# Tuning a nanobody against a sulfur carrier protein

The target is the molybdopterin synthase sulfur carrier subunit from Acetobacter peroxydans.

Target sequence: MTVTVLYFAALRERIGCESQMLDIPPEGLAVSDLLARLGAADAHTATALAEEPRLRVAVNHTLCAMHDLVRPGDEVAVFPPMTGG

Starting nanobody, numbered sequentially along the chain: DVQLQESGGGLVQAGGSLRLSCAASGSSSGFYMMGWWRQAPGKEREFVARITDGGSTRLADSVKGRFTISIDSAENTLALQMNRLKPEDTAVYYCFAMNDSFYWGQGTQVTVSS

Co-folded model of the target and the binder:
């Protein structure tokens, strides 16, 4: 069962893609576990995520915390904070 | 002080078309994503469509092939073209936009009669 992951801004640039699919358990998993799986699949992705200490995540268009649940079929946006402004 | 203003809702007969618009004001920064959710009477709100700053779109299965989401760069507005409307599409349609925060419009009523 899969989720769609979207990357934005500097993360999209550093990771080199706008989106990817990730297999997750049918019961879902926490946002923090999802991020760990993305990094485990690709060391470049792991580095980009680790270098973004203020990383923001939205699940199905709602800002989420690291303990919030992601379920199969969800869309997960991963992005850095907007700076300046 | 970002504000989203929906327009284009109304009453239409089944099989008809409507075009919703959403204008954003009060923002000097852009958005990563914009889209639409809807809420029918007595139901929870449901996802309809979204478009990213890269132009990638996603539509809910229930509207795929009938609805199209786009950004009108000339007017800097989000649009939802709704074709072959069904009574099941009757709902209040809410525009949303995302950057570091989420913003929601007040909603526009779409009513599809048979």
């Amino acid at each position: 069962m899969t989720v769609t992951v979207l990357y934005f801004a500097a993360l999209r640039e550093r990771i080199g893609c706008e989106s990817q699919m990730l297999d997750i358990p049918p019961e879902g998993l926490a946002v923090s576990d999802l991020l760990a799986r993305l990094g485990a699949a690709d060391a470049h992705t792991a580095t980009a995520l680790a270098e973004e200490p203020r990383l923001r995540v939205a699940v199905n268009h709602t800002l989420c915390a690291m303990h919030d649940l992601v379920r199969p079929g969800d869309e997960v946006a991963v992005f850095p904070p907007m700076t300046g402004g | 002080d970002v504000q989203l203003q929906e327009s284009g809702g109304g009453l239409v007969q089944a099989g008809g078309s409507l075009r919703l618009s959403c204008a954003a004001s009060g923002s000097s920064s852009g958005f990563y994503m914009m889209g639409w959710w809807r809420q029918a009477p007595g139901k929870e709100r449901e996802f309809v469509a979204r478009i990213t700053d890269g132009g990638s779109t996603r539509l809910a299965d229930s509207v795929k092939g009938r609805f199209t989401i786009s950004i009108d760069s000339a007017e800097n507005t989000l649009a939802l073209q709704m074709n072959r409307l069904k009574p099941e599409d009757t709902a209040v349609y809410y525009c949303f936009a995302m950057n570091d925060s989420f913003y929601w419009g007040q909603g526009t009523q779409v009513t599809v009669s048979s």

Nothing here is measured: every structure and every change in binding is a model's prediction.

## Design 1

The binder's Gly30, in CDR1, only grazes target Met82. With asparagine in place of Gly30, which is predicted to bind more tightly, the variant or the starting design?

Neither; they look equivalent, so glycine stays. Asparagine also just brushes Met82.

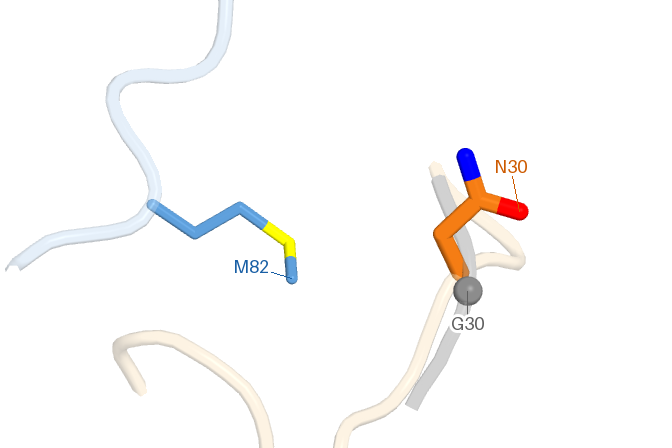
Asparagine (orange) in place of Gly30 (gray), with target Met82 (blue). In every panel, a dashed line is a polar contact in that particular model; some don't hold up in repeat predictions, and the text doesn't count them.

## Design 2

In CDR3, Asp100 lies against target Pro81 and Met82, hydrogen-bonds to the Met82 backbone, and bonds through its own backbone to target Arg56. True or false: tryptophan in place of Asp100 boosts affinity?

True, predicted affinity rises, and the mutation is kept. Tryptophan gives up Met82 but retains the backbone bond and spreads across target Arg54, Arg56, Phe79, Pro80 and Pro81. Its broad ring probably suits this surface of rings and long arginine side chains.

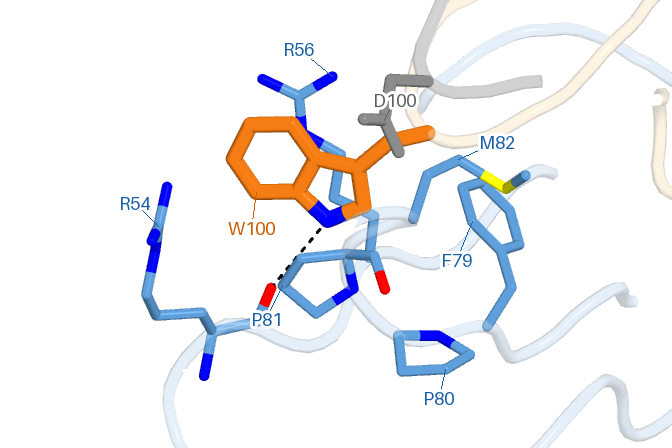
Tryptophan in place of Asp100, with target Arg54, Arg56 and Phe79 through Met82.

## Design 3

Arg58, in CDR2, forms a salt bridge with target Glu75. What happens with tyrosine in place of Arg58?

Predicted binding decreases, so arginine stays. Tyrosine rests against target His61, while binder Trp37 and Met98 lose contacts with target His61 and Phe8, respectively. A neutral ring probably cannot make up for the lost charge pair.

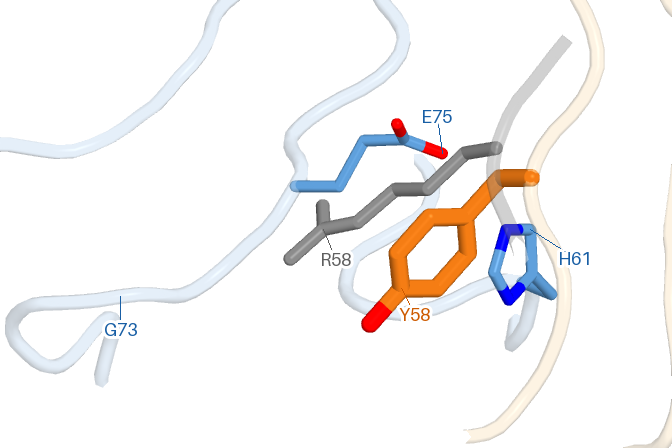
Tyrosine in place of Arg58, with target His61, Gly73 and Glu75.

## Design 4

Gly54, in CDR2, scarcely reaches target Arg12 and Glu18, while Phe96, in CDR3, leans on target His61. Would glutamine in place of Gly54 plus lysine in place of Phe96 make a stronger or weaker candidate?

Stronger, the model suggests, and both mutations carry forward. Glutamine settles against Arg12 and Glu18, and lysine hydrogen-bonds to the His61 backbone. The added surface, the new bond or both could be responsible.

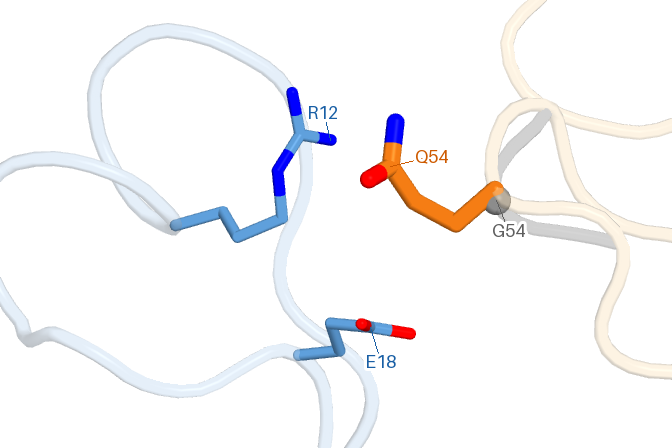
Glutamine in place of Gly54, with target Arg12 and Glu18.

## Design 5

Tyr32, in CDR1, touches target Phe8, Ala9, Phe79, Pro80 and Met82, and hydrogen-bonds to the Pro80 backbone. Which should bind more tightly, the best design so far or one with phenylalanine in place of Tyr32?

The prediction favors the best design so far. Phenylalanine keeps only Phe8, Ala9 and Phe79. Binder Trp100 gains a bond to the Pro80 backbone but loses its packing there and its hold on target Arg56. The tyrosine hydroxyl may help organize this patch.

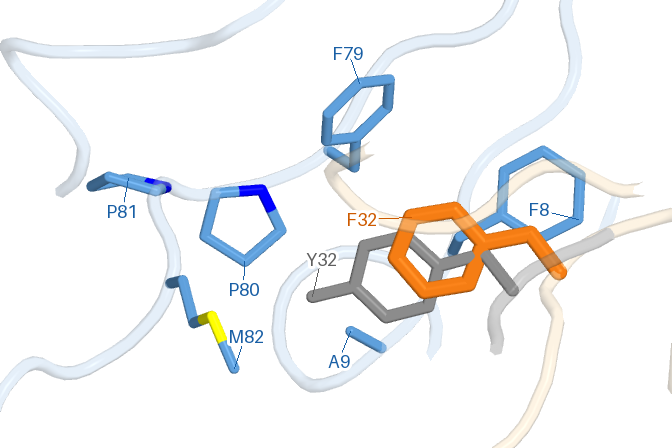
Phenylalanine in place of Tyr32, with target Phe8, Ala9 and Phe79 through Met82.

## Design 6

Ser29, in CDR1, skims target Met82, and binder Trp100 covers target Arg54, Arg56 and Phe79 through Pro81. True or false: phenylalanine in place of Ser29 plus glutamate in place of Trp100 raises affinity?

False; modelled affinity falls, and neither is kept. Phenylalanine finds no lasting contact, while glutamate touches Pro81 and Met82 and bonds to the Met82 backbone. Losing tryptophan's ring is a plausible cause, though this pair cannot separate the effects.

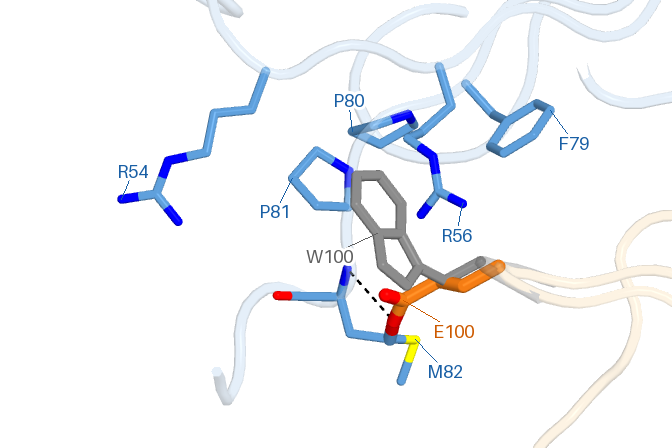
Glutamate in place of Trp100, with target Arg54, Arg56 and Phe79 through Met82.

## Design 7

Phe102, in CDR3, sits against target Ala58, Leu63 and Phe79. What happens to binding with aspartate in place of Phe102?

It is predicted to decrease, so phenylalanine stays. Aspartate retains only Leu63, although binder Met33 and Met98 gain contacts. A short, charged side chain is probably a poor match for this hydrophobic patch.

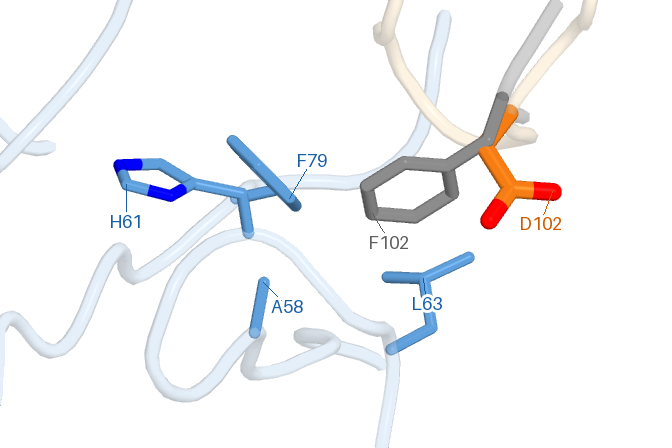
Aspartate in place of Phe102, with target Ala58, His61, Leu63 and Phe79.

## Design 8

The binder's Lys96 hydrogen-bonds to the backbone of target His61. Is the candidate stronger or weaker with asparagine in place of Lys96?

Weaker, by prediction, so lysine stays. Asparagine hardly meets His61 and is likely too short to make the bond.

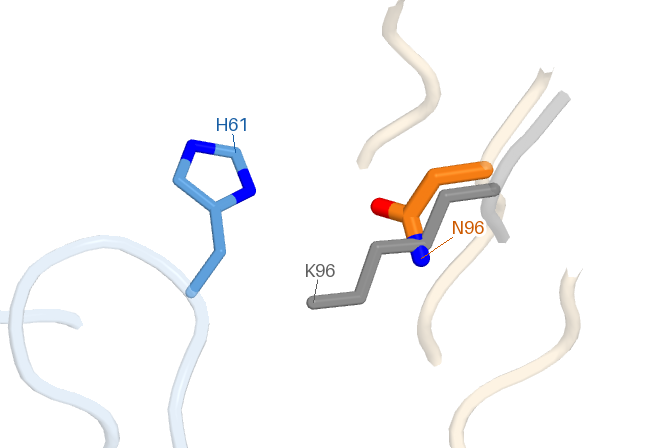
Asparagine in place of Lys96, with target His61.

## Design 9

Met33, in CDR1, contacts target Phe8 and His61, while binder Trp100 spans target Arg54, Arg56 and Phe79 through Pro81. Which binds better, the best design so far or one with serine in place of both Met33 and Trp100?

The best design so far, by a wide predicted margin. Ser33 hydrogen-bonds to His61, which binder Lys96 now also rests against. Ser100 keeps the backbone bond to Arg56 and touches target Met82. Shrinking both side chains probably sacrifices too much buried surface.

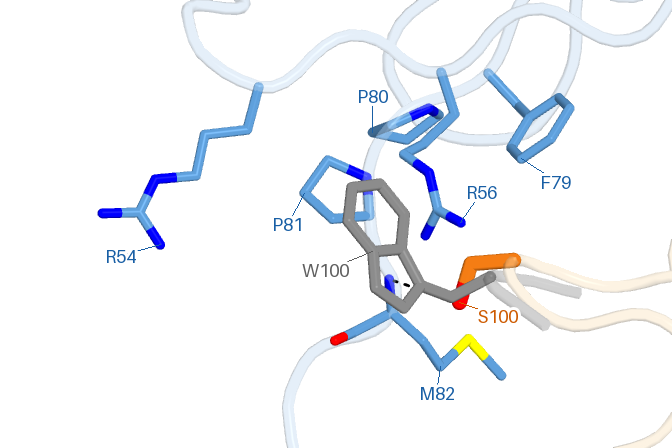
Serine in place of Trp100, with target Arg54, Arg56 and Phe79 through Met82.

## Design 10

The binder's Trp100 lies across that same arginine and proline patch. True or false: glutamate in place of Trp100, on its own, improves affinity?

False; computed affinity drops sharply, and tryptophan stays. Glutamate forms a salt bridge with target Arg56, touches target Met82 and bonds to its backbone. Matching the charge apparently counts for less than covering the surface.

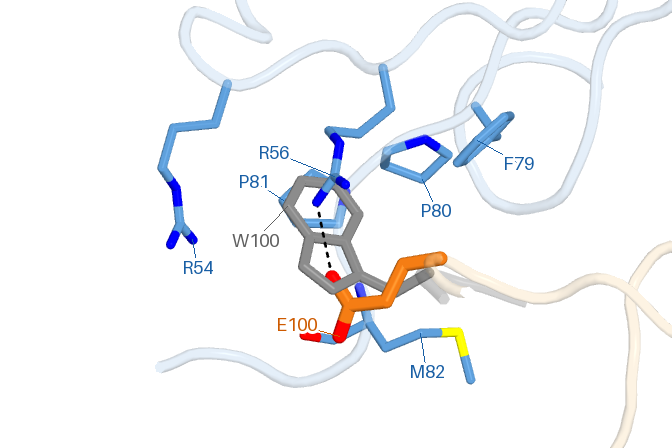
Glutamate in place of Trp100, with target Arg54, Arg56 and Phe79 through Met82.

## Design 11

The binder's Phe102 nestles against target Ala58, Leu63 and Phe79. How does binding respond to tyrosine in place of Phe102?

It decreases in the model, so the mutation is dropped. Tyrosine keeps Ala58 and Leu63 but trades Phe79 for target His61. As with aspartate, added polarity seems unwelcome here.

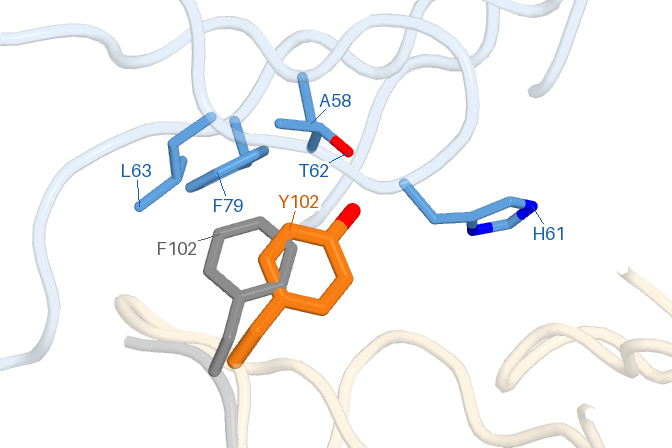
Tyrosine in place of Phe102, with target Ala58, His61, Thr62, Leu63 and Phe79.

## Design 12

The binder's Trp100 touches target Arg54, Arg56 and Phe79 through Pro81. Would aspartate in place of Trp100, restoring the starting residue, now give a stronger or weaker candidate?

A weaker one is predicted, and tryptophan remains. Aspartate makes a salt bridge with Arg56, touches target Pro81 and Met82, and bonds to the latter's backbone. Again, these contacts seem unable to replace the large ring.

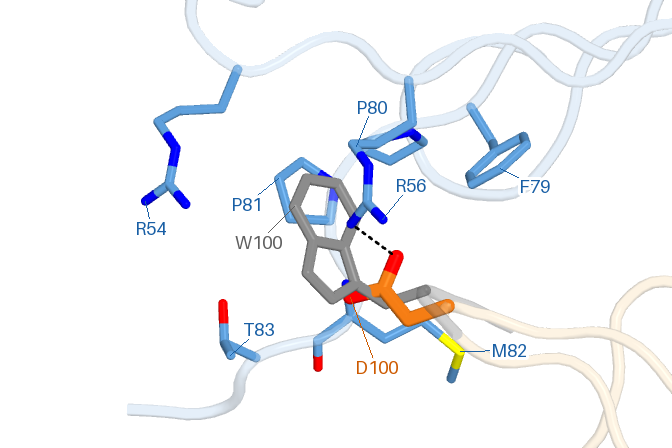
Aspartate in place of Trp100, with target Arg54, Arg56 and Phe79 through Thr83.

## Design 13

The binder's Gly30 makes only glancing contact with target Met82. Which holds on more tightly, the best design so far or one with alanine in place of Gly30?

Neither; the predictions are about level, and glycine stays. Alanine's contact is just as faint, suggesting this position contributes little.

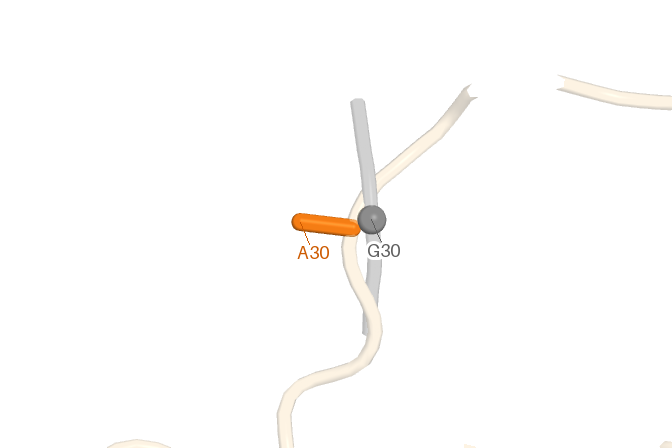
Alanine in place of Gly30, with no target residue near enough to draw.

## Design 14

The binder's Tyr32 meets target Phe8, Ala9, Phe79, Pro80 and Met82, and bonds to the Pro80 backbone. True or false: tryptophan in place of Tyr32 increases affinity?

False; predicted affinity falls steeply, so tyrosine stays. Tryptophan keeps only Phe8, Ala9 and Phe79, and binder Trp100 loses target Arg56 and Phe79. Binder Thr52 and Met98 gain contacts, but binder Asp53 nears the like-charged target Glu18. As with phenylalanine, the lost bond and disturbed Trp100 may explain the decline.

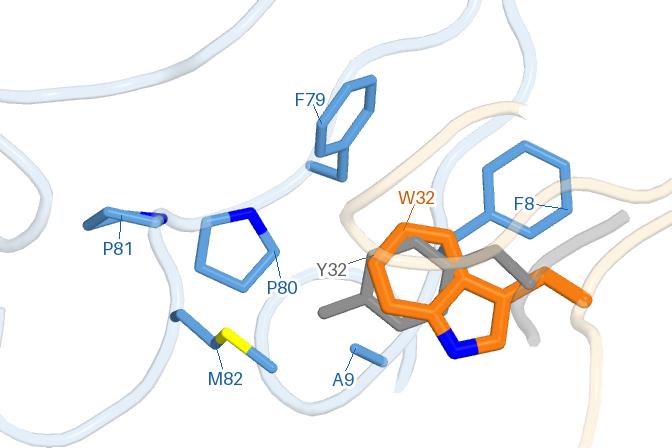
Tryptophan in place of Tyr32, with target Phe8, Ala9 and Phe79 through Met82.

## Design 15

The binder's Ser29 just brushes target Met82. What follows from putting threonine in place of Ser29?

Predicted binding holds about steady, and serine stays. Threonine has no persistent target contact, so there is probably little to gain or lose directly.

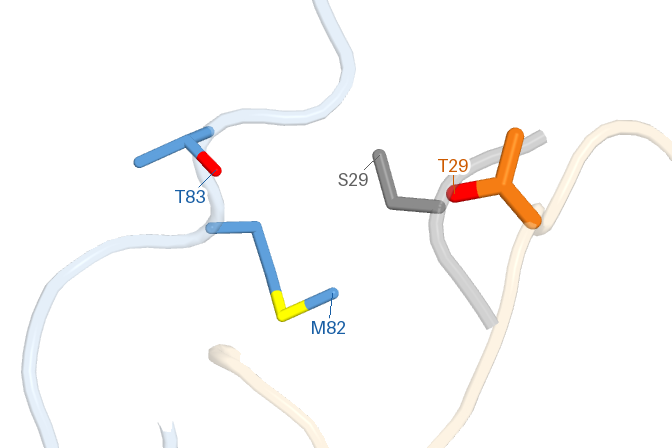
Threonine in place of Ser29, with target Met82 and Thr83.

## Design 16

The binder's Met33 touches target Phe8 and His61, and its Trp100 covers the arginine and proline patch. Would tryptophan in place of Met33 plus glutamine in place of Trp100 strengthen or weaken the candidate?

The model finds it much weaker, and both are dropped. Trp33 touches only His61, and Gln100 only target Met82. Other replacements of Trp100 make that loss a likely contributor, but the share due to position 33 is unknown.

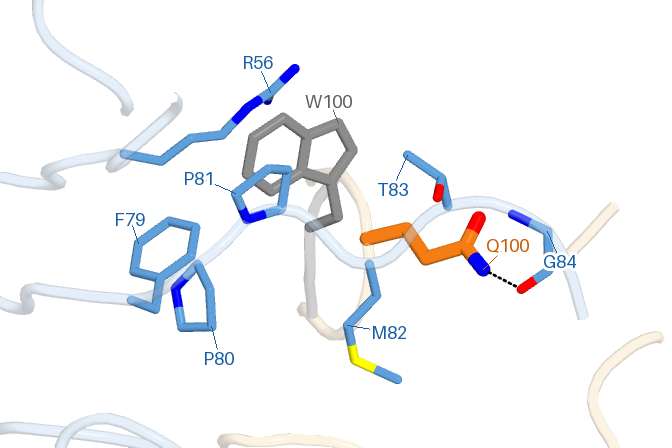
Glutamine in place of Trp100, with target Arg56 and Phe79 through Gly84.

## Design 17

The binder's Ser29 still only skims target Met82. Which binds more tightly, the best design so far or one with isoleucine in place of Ser29?

The isoleucine variant does, in the prediction, and it is kept. Isoleucine itself makes no stable target contact. Binder Thr52 gains a hydrogen bond to target Glu18, binder Trp100 gains one to the target's Arg54 backbone, and binder Met98 meets target His61. Meanwhile, binder Tyr32 leaves target Phe8, Ala9 and Phe79. The effect may be indirect; the contacts do not clearly explain it.

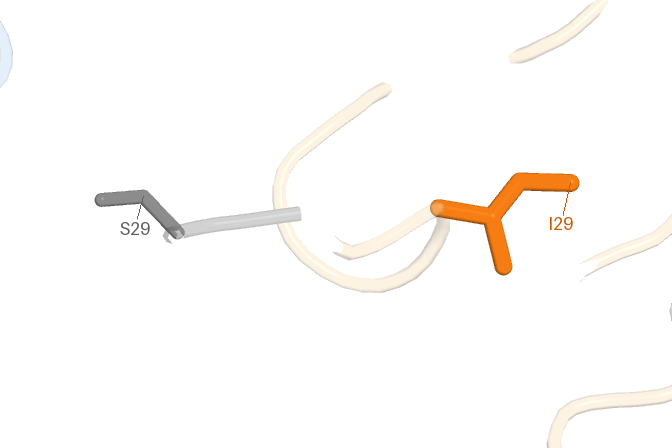
Isoleucine in place of Ser29, with the old binder laid onto the new pose and no target residue near enough to draw.

## What this target wants

The best design overall is design 17, with isoleucine in place of Ser29, glutamine in place of Gly54, lysine in place of Phe96 and tryptophan in place of Asp100. It is predicted to bind far better than the starting nanobody, with a confidently modelled interface.

Final sequence: DVQLQESGGGLVQAGGSLRLSCAASGSSIGFYMMGWWRQAPGKEREFVARITDQGSTRLADSVKGRFTISIDSAENTLALQMNRLKPEDTAVYYCKAMNWSFYWGQGTQVTVSS

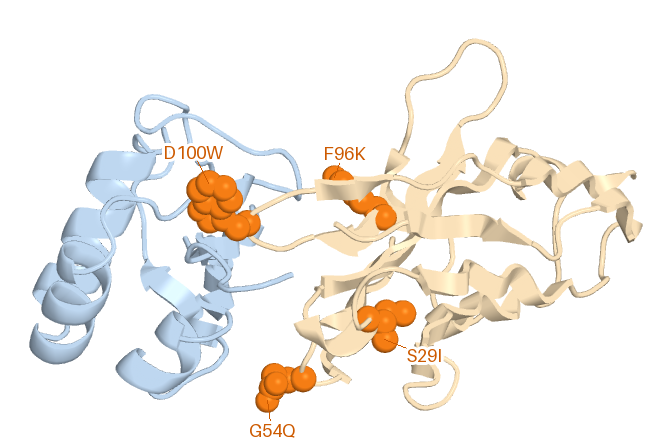
The final complex, with the target pale blue, the binder pale orange and the mutated side chains as orange spheres.

The predictions favor two aromatic anchors in CDR3: tryptophan at 100, covering target Arg56 and Phe79 through Pro81, and phenylalanine at 102, against target Ala58, Leu63 and Phe79. They also favor long polar side chains, with binder Lys96 reaching the target's His61 backbone and binder Arg58 pairing with target Glu75. Binder Gln54 adds contact with target Arg12 and Glu18, though its own effect is never isolated. The salt bridges from binder Arg50 to Glu75 and from binder Asp53 to Arg12 persist but are untested.

In CDR1, the model prefers tyrosine at 32 to the other rings tried, although its contacts fade in the final pose. It also prefers isoleucine at 29, for unclear reasons, while position 30 appears tolerant.

The predictions argue against smaller polar residues at 100, even those offering a salt bridge, and against adding polarity at 102, shortening Lys96 to asparagine or removing the charge at 58.